# Designing a minibinder against a VCBS repeat-containing protein

The target is a VCBS repeat-containing protein.

Target sequence: MKKHLQCGLTAALTLALLLTACGQKEADANDTPPDAQAGSLYEDFFTGDVTVTANLINAGVEATTSSFHAPDVYATKGVDGSDMDWTITRFALLDLDGDGADELVLNIDFSGEEEYVILTCYDGAVYANQIVYRGFLSPKADGTVAWSNGAFDNGYARFRFENGVLVYEDFASMSEGSDGNAVYTLNGESIDEAAYSAFLDEQAAKDDLAWTEFSVDAVNAALAG

Starting binder: MRFIDKYEWLKENFSTDDRQVQEFRSLFFFLHFLLKAGNTDPEALEKVRERMNELFEQLKRRR

Every structure and binding outcome described here is a computational prediction, not a measurement.

## 1. Q22E and H32L

In the binder's second helix, Q22 rests against target Y133, and H32 against target V79, M84 and F110. Is the Q22E/H32L mutant predicted to lose affinity?

No, predicted affinity is preserved, and the starting design remains the current lead. E22 adds a salt bridge to target R134, while L32 touches target S82 and F110. Binder R25 loses its salt bridge to target E113, so gains and losses may cancel.

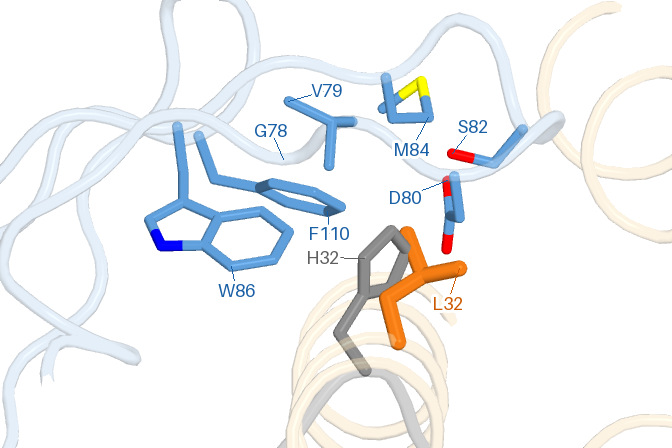
H32L near target V79, S82, M84 and F110, with the old side chain gray, the new one orange and target residues blue. Dashes in these pictures mark polar contacts in a single prediction; a bond that most other predictions lack is treated as absent in the text.

## 2. F28A

Binder F28, in the same helix, lies against target M84. Is the F28A mutant expected to bind more tightly than the current lead?

No, about as tightly, so the replacement is dropped. A28 only grazes target F110. Losing a whole ring with so little effect suggests that it contributes little here.

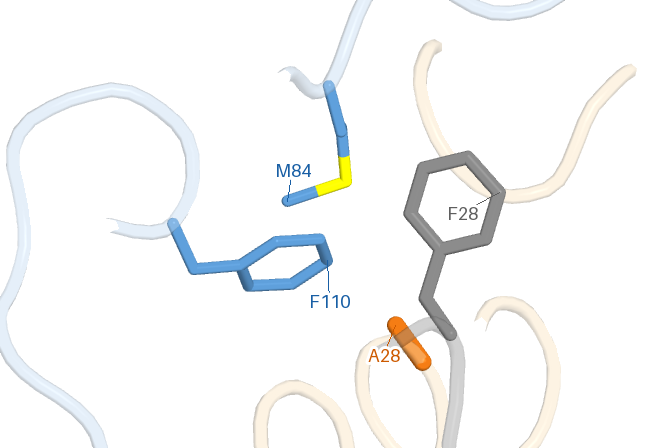
F28A beside target M84 and F110.

## 3. F29M and F33K

Binder F29 nestles among target W86, I108, F110, E115, V117 and Q130. One turn along, F33 meets target F45, A54, F68, V73, W86 and A128. Is modelled binding better with F29M and F33K?

No, it is worse, and neither is kept. M29 retains only target F110 and E115, while K33 touches target V73 and hydrogen-bonds to Q130. A charge among largely nonpolar residues is probably costly, though either replacement could be responsible.

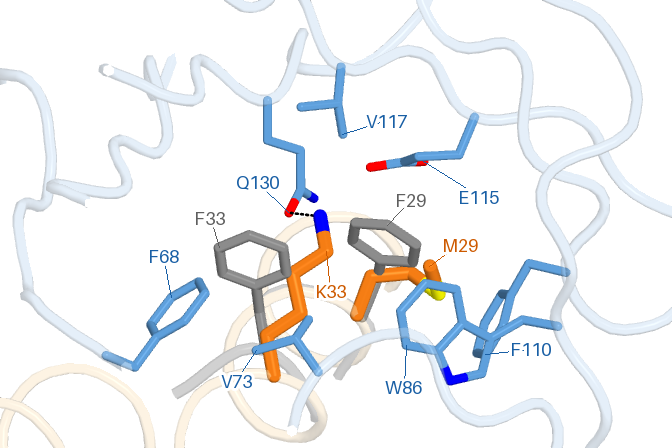
F29M and F33K among target F68, V73, W86, F110, E115 and Q130.

## 4. F33A and N39H

F33A trims that same ring to a methyl group, while N39H alters a binder loop residue that skims target S67. What would you predict for complex formation?

It is predicted to be strongly disfavoured, and the current lead stands. The mutant has no reliable bound arrangement, so its contacts cannot be read. Emptying the hydrophobic pocket around binder position 33 is the likelier cause, but N39H is not tested alone.

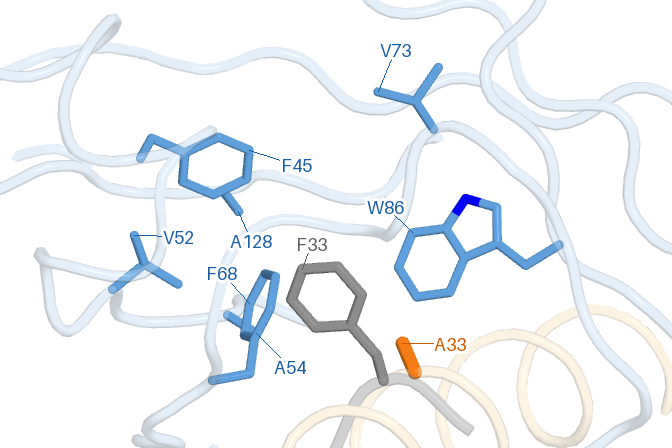
F33A with target F45, A54, F68, V73, W86 and A128.

## 5. F30I

Binder F30 lies on a target strand, across A54, N55 and L56. Does the F30I mutant lose affinity in the prediction?

Yes, predicted affinity falls, so F30 stays. I30 touches target L56 and Q130 but leaves A54 and N55. Isoleucine is also hydrophobic, which suggests that the ring's reach and flat shape matter.

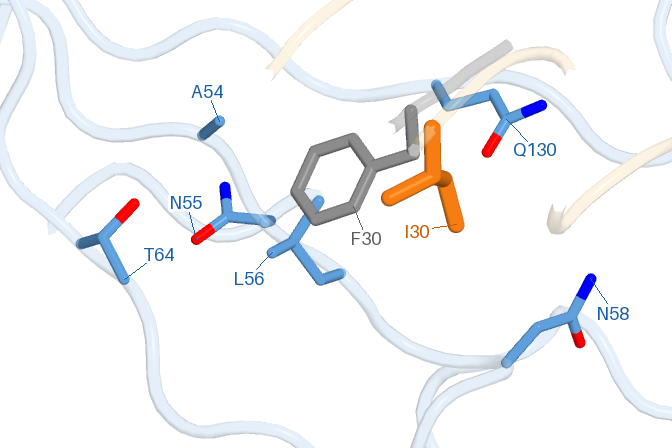
F30I near target A54, N55, L56 and Q130.

## 6. S26N and H32F

Binder S26 touches target L56 and makes a backbone hydrogen bond with Q130. H32 sits against target V79, M84 and F110. Is the S26N/H32F mutant computed to bind more tightly than the current lead?

Yes, more tightly, and it becomes the current lead. N26 keeps serine's contacts, reaches target V132 and hydrogen-bonds to the backbone of Y133. F32 covers target G78, S82, M84 and F110, and binder K11 gains a salt bridge to target E113. The added polar bonds and the more hydrophobic ring could each help.

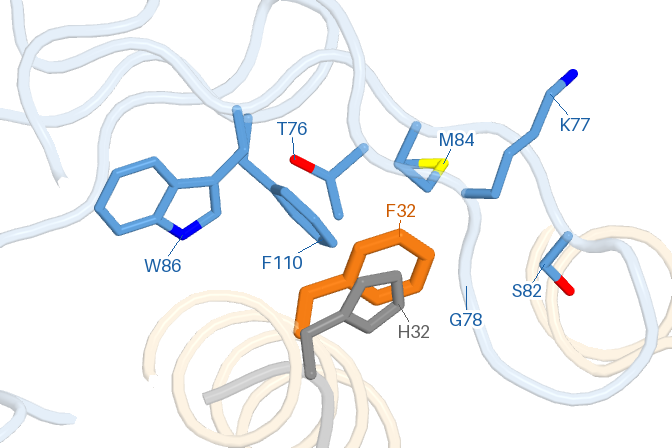
H32F with target G78, S82, M84 and F110.

## 7. I4K and A37G

In the binder's first helix, I4 contacts target S82 and M84, with a backbone hydrogen bond to S82. In the second, A37 leans on target T65 and F68. Is predicted binding better with I4K and A37G?

Yes, better, and both are carried forward. K4 preserves isoleucine's contacts and adds a salt bridge to target D83, while G37 only brushes the target from T65 to F68. Lysine plausibly suits this acidic loop by combining a nonpolar stem with a charged tip, though glycine's share is unknown.

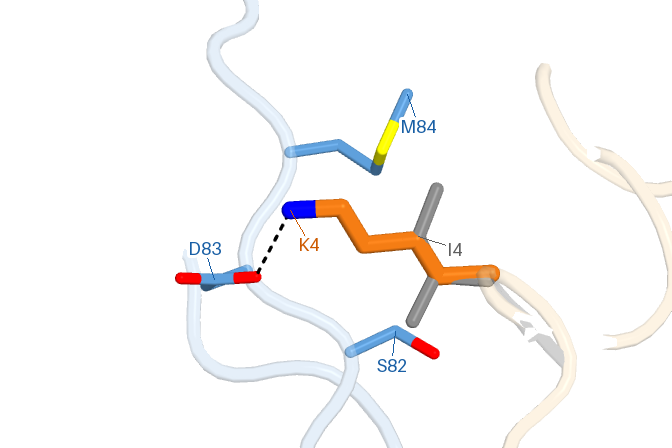
I4K beside target S82, D83 and M84.

## 8. R19Q and F32N

Binder R19 hardly reaches target N149, whereas F32 presses on target S82, M84 and F110. What do you expect R19Q and F32N to do to complex formation?

The prediction disfavours it, and both are discarded. Q19 has no lasting target contact. N32 hydrogen-bonds to target S82 and still touches F110, but gives up M84. Binder F3 and K4 also lose backbone bonds to target D80 and S82. A small polar group probably substitutes poorly for the ring, although R19Q may contribute.

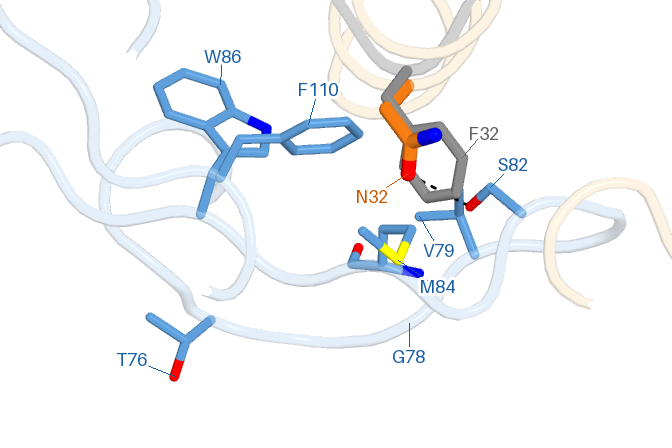
F32N near target S82, M84, W86 and F110.

## 9. F29V

Binder F29 still contacts target W86, I108, F110, E115, V117 and Q130. Is the F29V mutant expected to lose affinity?

No, computed affinity holds about level, and the current lead is unchanged. V29 keeps only target F110, E115 and Q130, but binder F32 now reaches target W86. The neighbouring ring may compensate for the smaller side chain.

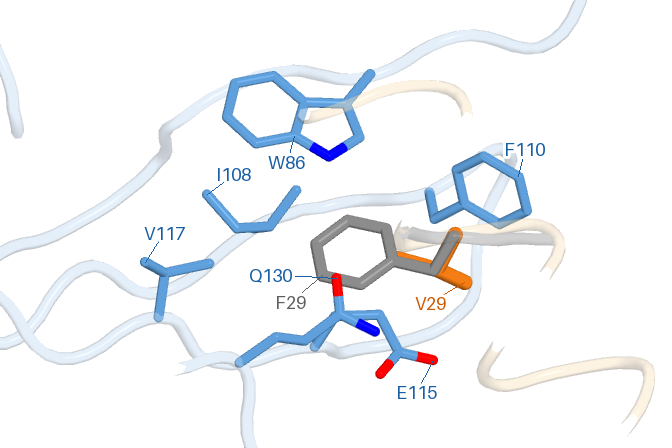
F29V among target W86, I108, F110, E115, V117 and Q130.

## 10. F30S

In the current lead, F30 spans target A54, N55, L56, V61 and Q130. Does the modelled F30S mutant bind more tightly?

No, it is predicted to bind far less tightly, and is set aside. S30 touches target L56 and hydrogen-bonds to Q130, but abandons the rest, and binder F3 loses its hold on target D80. Together with F30I, this suggests that the site needs broad nonpolar coverage, which serine supplies even less well than isoleucine.

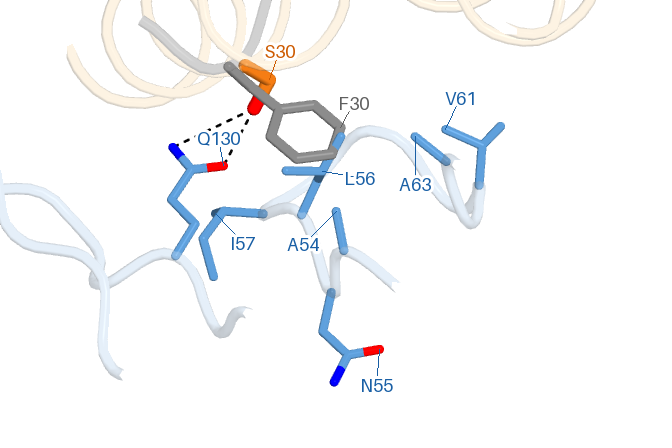
F30S with target A54, N55, L56, V61 and Q130.

## 11. R19N and F33K

Binder R19 is only just in touch with target N149, while F33 sits among target A54, F68, W86, V117 and A128. Is computed binding better with R19N and F33K?

No, much worse, so neither is adopted. N19 remains marginal. K33 touches target V73, forms a salt bridge with E115 and hydrogen-bonds to Q130, yet loses all the ring's partners. Each mutant lacking F33 has paired replacements, but their shared decline suggests that this hydrophobic packing is hard to replace.

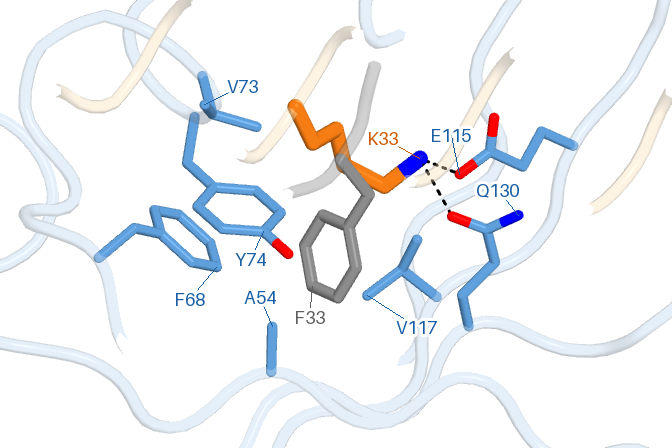
F33K near target A54, F68, V73, E115, V117 and Q130.

## 12. R49L

R49, in the binder's third helix, touches target V79. What is your prediction for complex formation with R49L?

It is predicted to be essentially unaffected, and R49 is retained. L49 makes no persistent contact with the target, so the original contact appears dispensable.

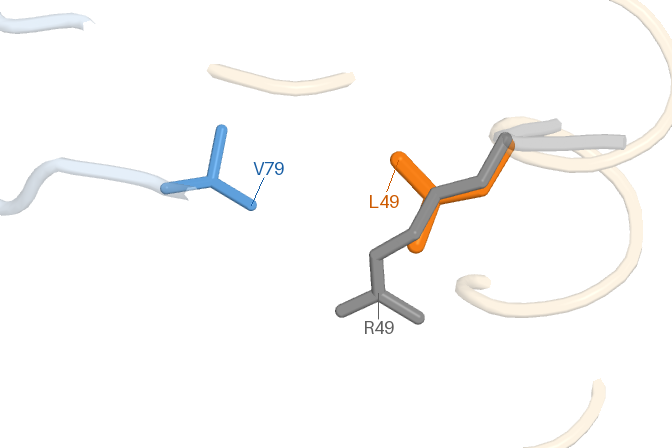
R49L and target V79.

## 13. F29I

Binder F29 is surrounded by target W86, I108, F110, E115, V117 and Q130. Is the F29I mutant predicted to lose affinity?

No, it gains predicted affinity and becomes the current lead. I29 contacts target F110, E115 and Q130, and binder F32 reaches target W86. Valine gives the same pattern without the gain, so the contacts alone do not explain it. Isoleucine's extra carbon may fill the space more snugly.

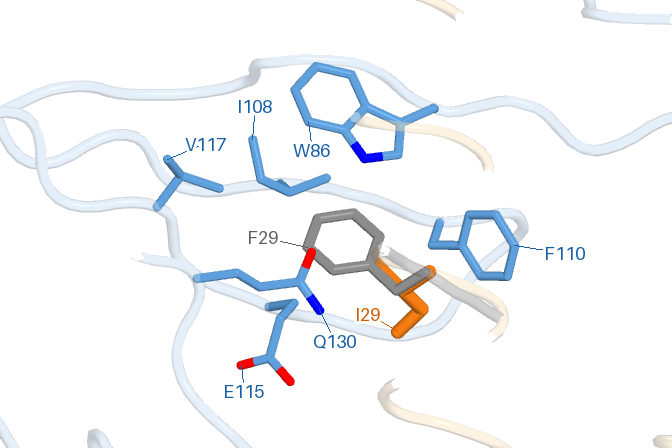
F29I among target W86, I108, F110, E115, V117 and Q130.

## 14. K11E and R25A

Binder K11 forms a salt bridge with target E113. Binder R25 pairs with target E113 and E115, hydrogen-bonds to the backbone of E114 and rests on Y133. Is the K11E/R25A mutant expected to bind more tightly than the current lead?

No, far less tightly, and both replacements are dropped. Neither new residue keeps a stable target contact, and binder Y7 loses its hydrogen bond to target E113. Removing positive charges and adding a negative one probably clashes with this acidic patch, though the two effects cannot be separated.

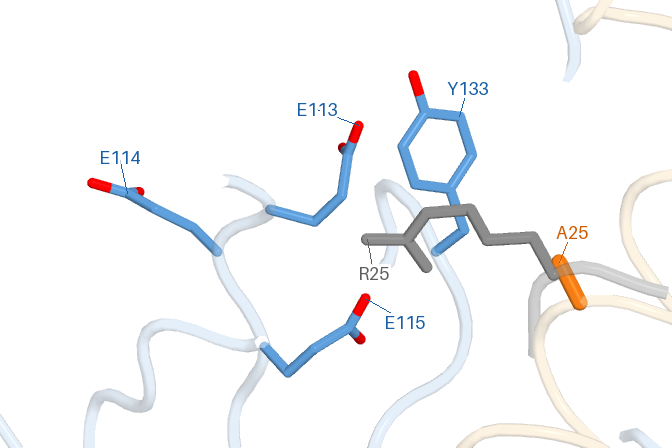
R25A with target E113, E114, E115 and Y133.

## 15. T16E and K36P

T16, in a binder loop, glances off target Y133. K36, in the second helix, lies against target F68 and W86. Is predicted binding better with T16E and K36P?

No, far worse, so the current lead stays. E16 gains a hydrogen bond to target Y133 and a salt bridge to R134, while P36 keeps only target F68. Proline lacks the backbone hydrogen that a helix uses, so distortion is a plausible cause, although it is not tested alone.

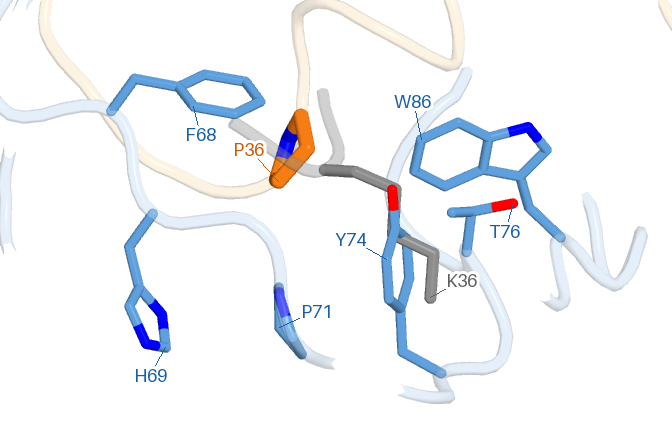
K36P near target F68 and W86.

## What this target wants from a binder

The best design is the mutant from step 13, carrying I4K, S26N, F29I, H32F and A37G. It is predicted to bind far better than the start, with a confidently modelled interface.

Final binder: MRFKDKYEWLKENFSTDDRQVQEFRNLFIFLFFLLKGGNTDPEALEKVRERMNELFEQLKRRR

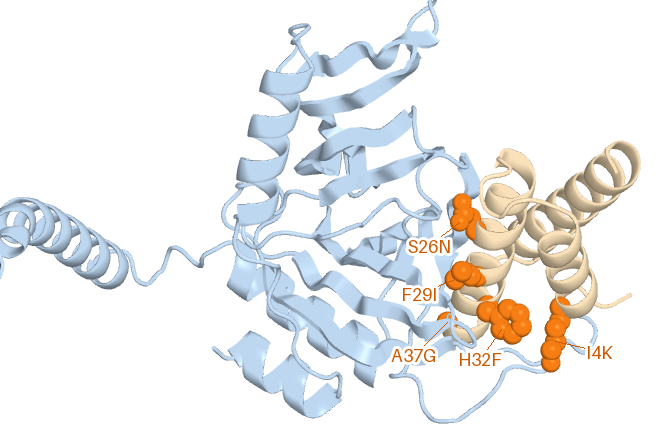
The final complex, with the target pale blue, the binder pale orange and side chains that differ from the start as orange spheres.

The predictions favour a hydrophobic face on the binder's second helix. Phenylalanine suits position 30, over target A54 to L56, and position 33, against target F68, W86 and V117. Position 29, beside target F110, does best with isoleucine. Phenylalanine at 32 and asparagine at 26 are favoured as a pair, adding packing and a bond to the target backbone.

Around this core, the predictions favour positive binder residues, K11 and R25, facing target E113 and E115. Lysine at position 4, by the target's acidic loop, is favoured together with G37. Binder positions 28 and 49 appear more tolerant.

The predictions argue against shrinking binder F30 and, on evidence from paired replacements, against alanine or lysine at 33, asparagine at 32, proline at 36, and stripping the positive charge that faces the target's glutamates.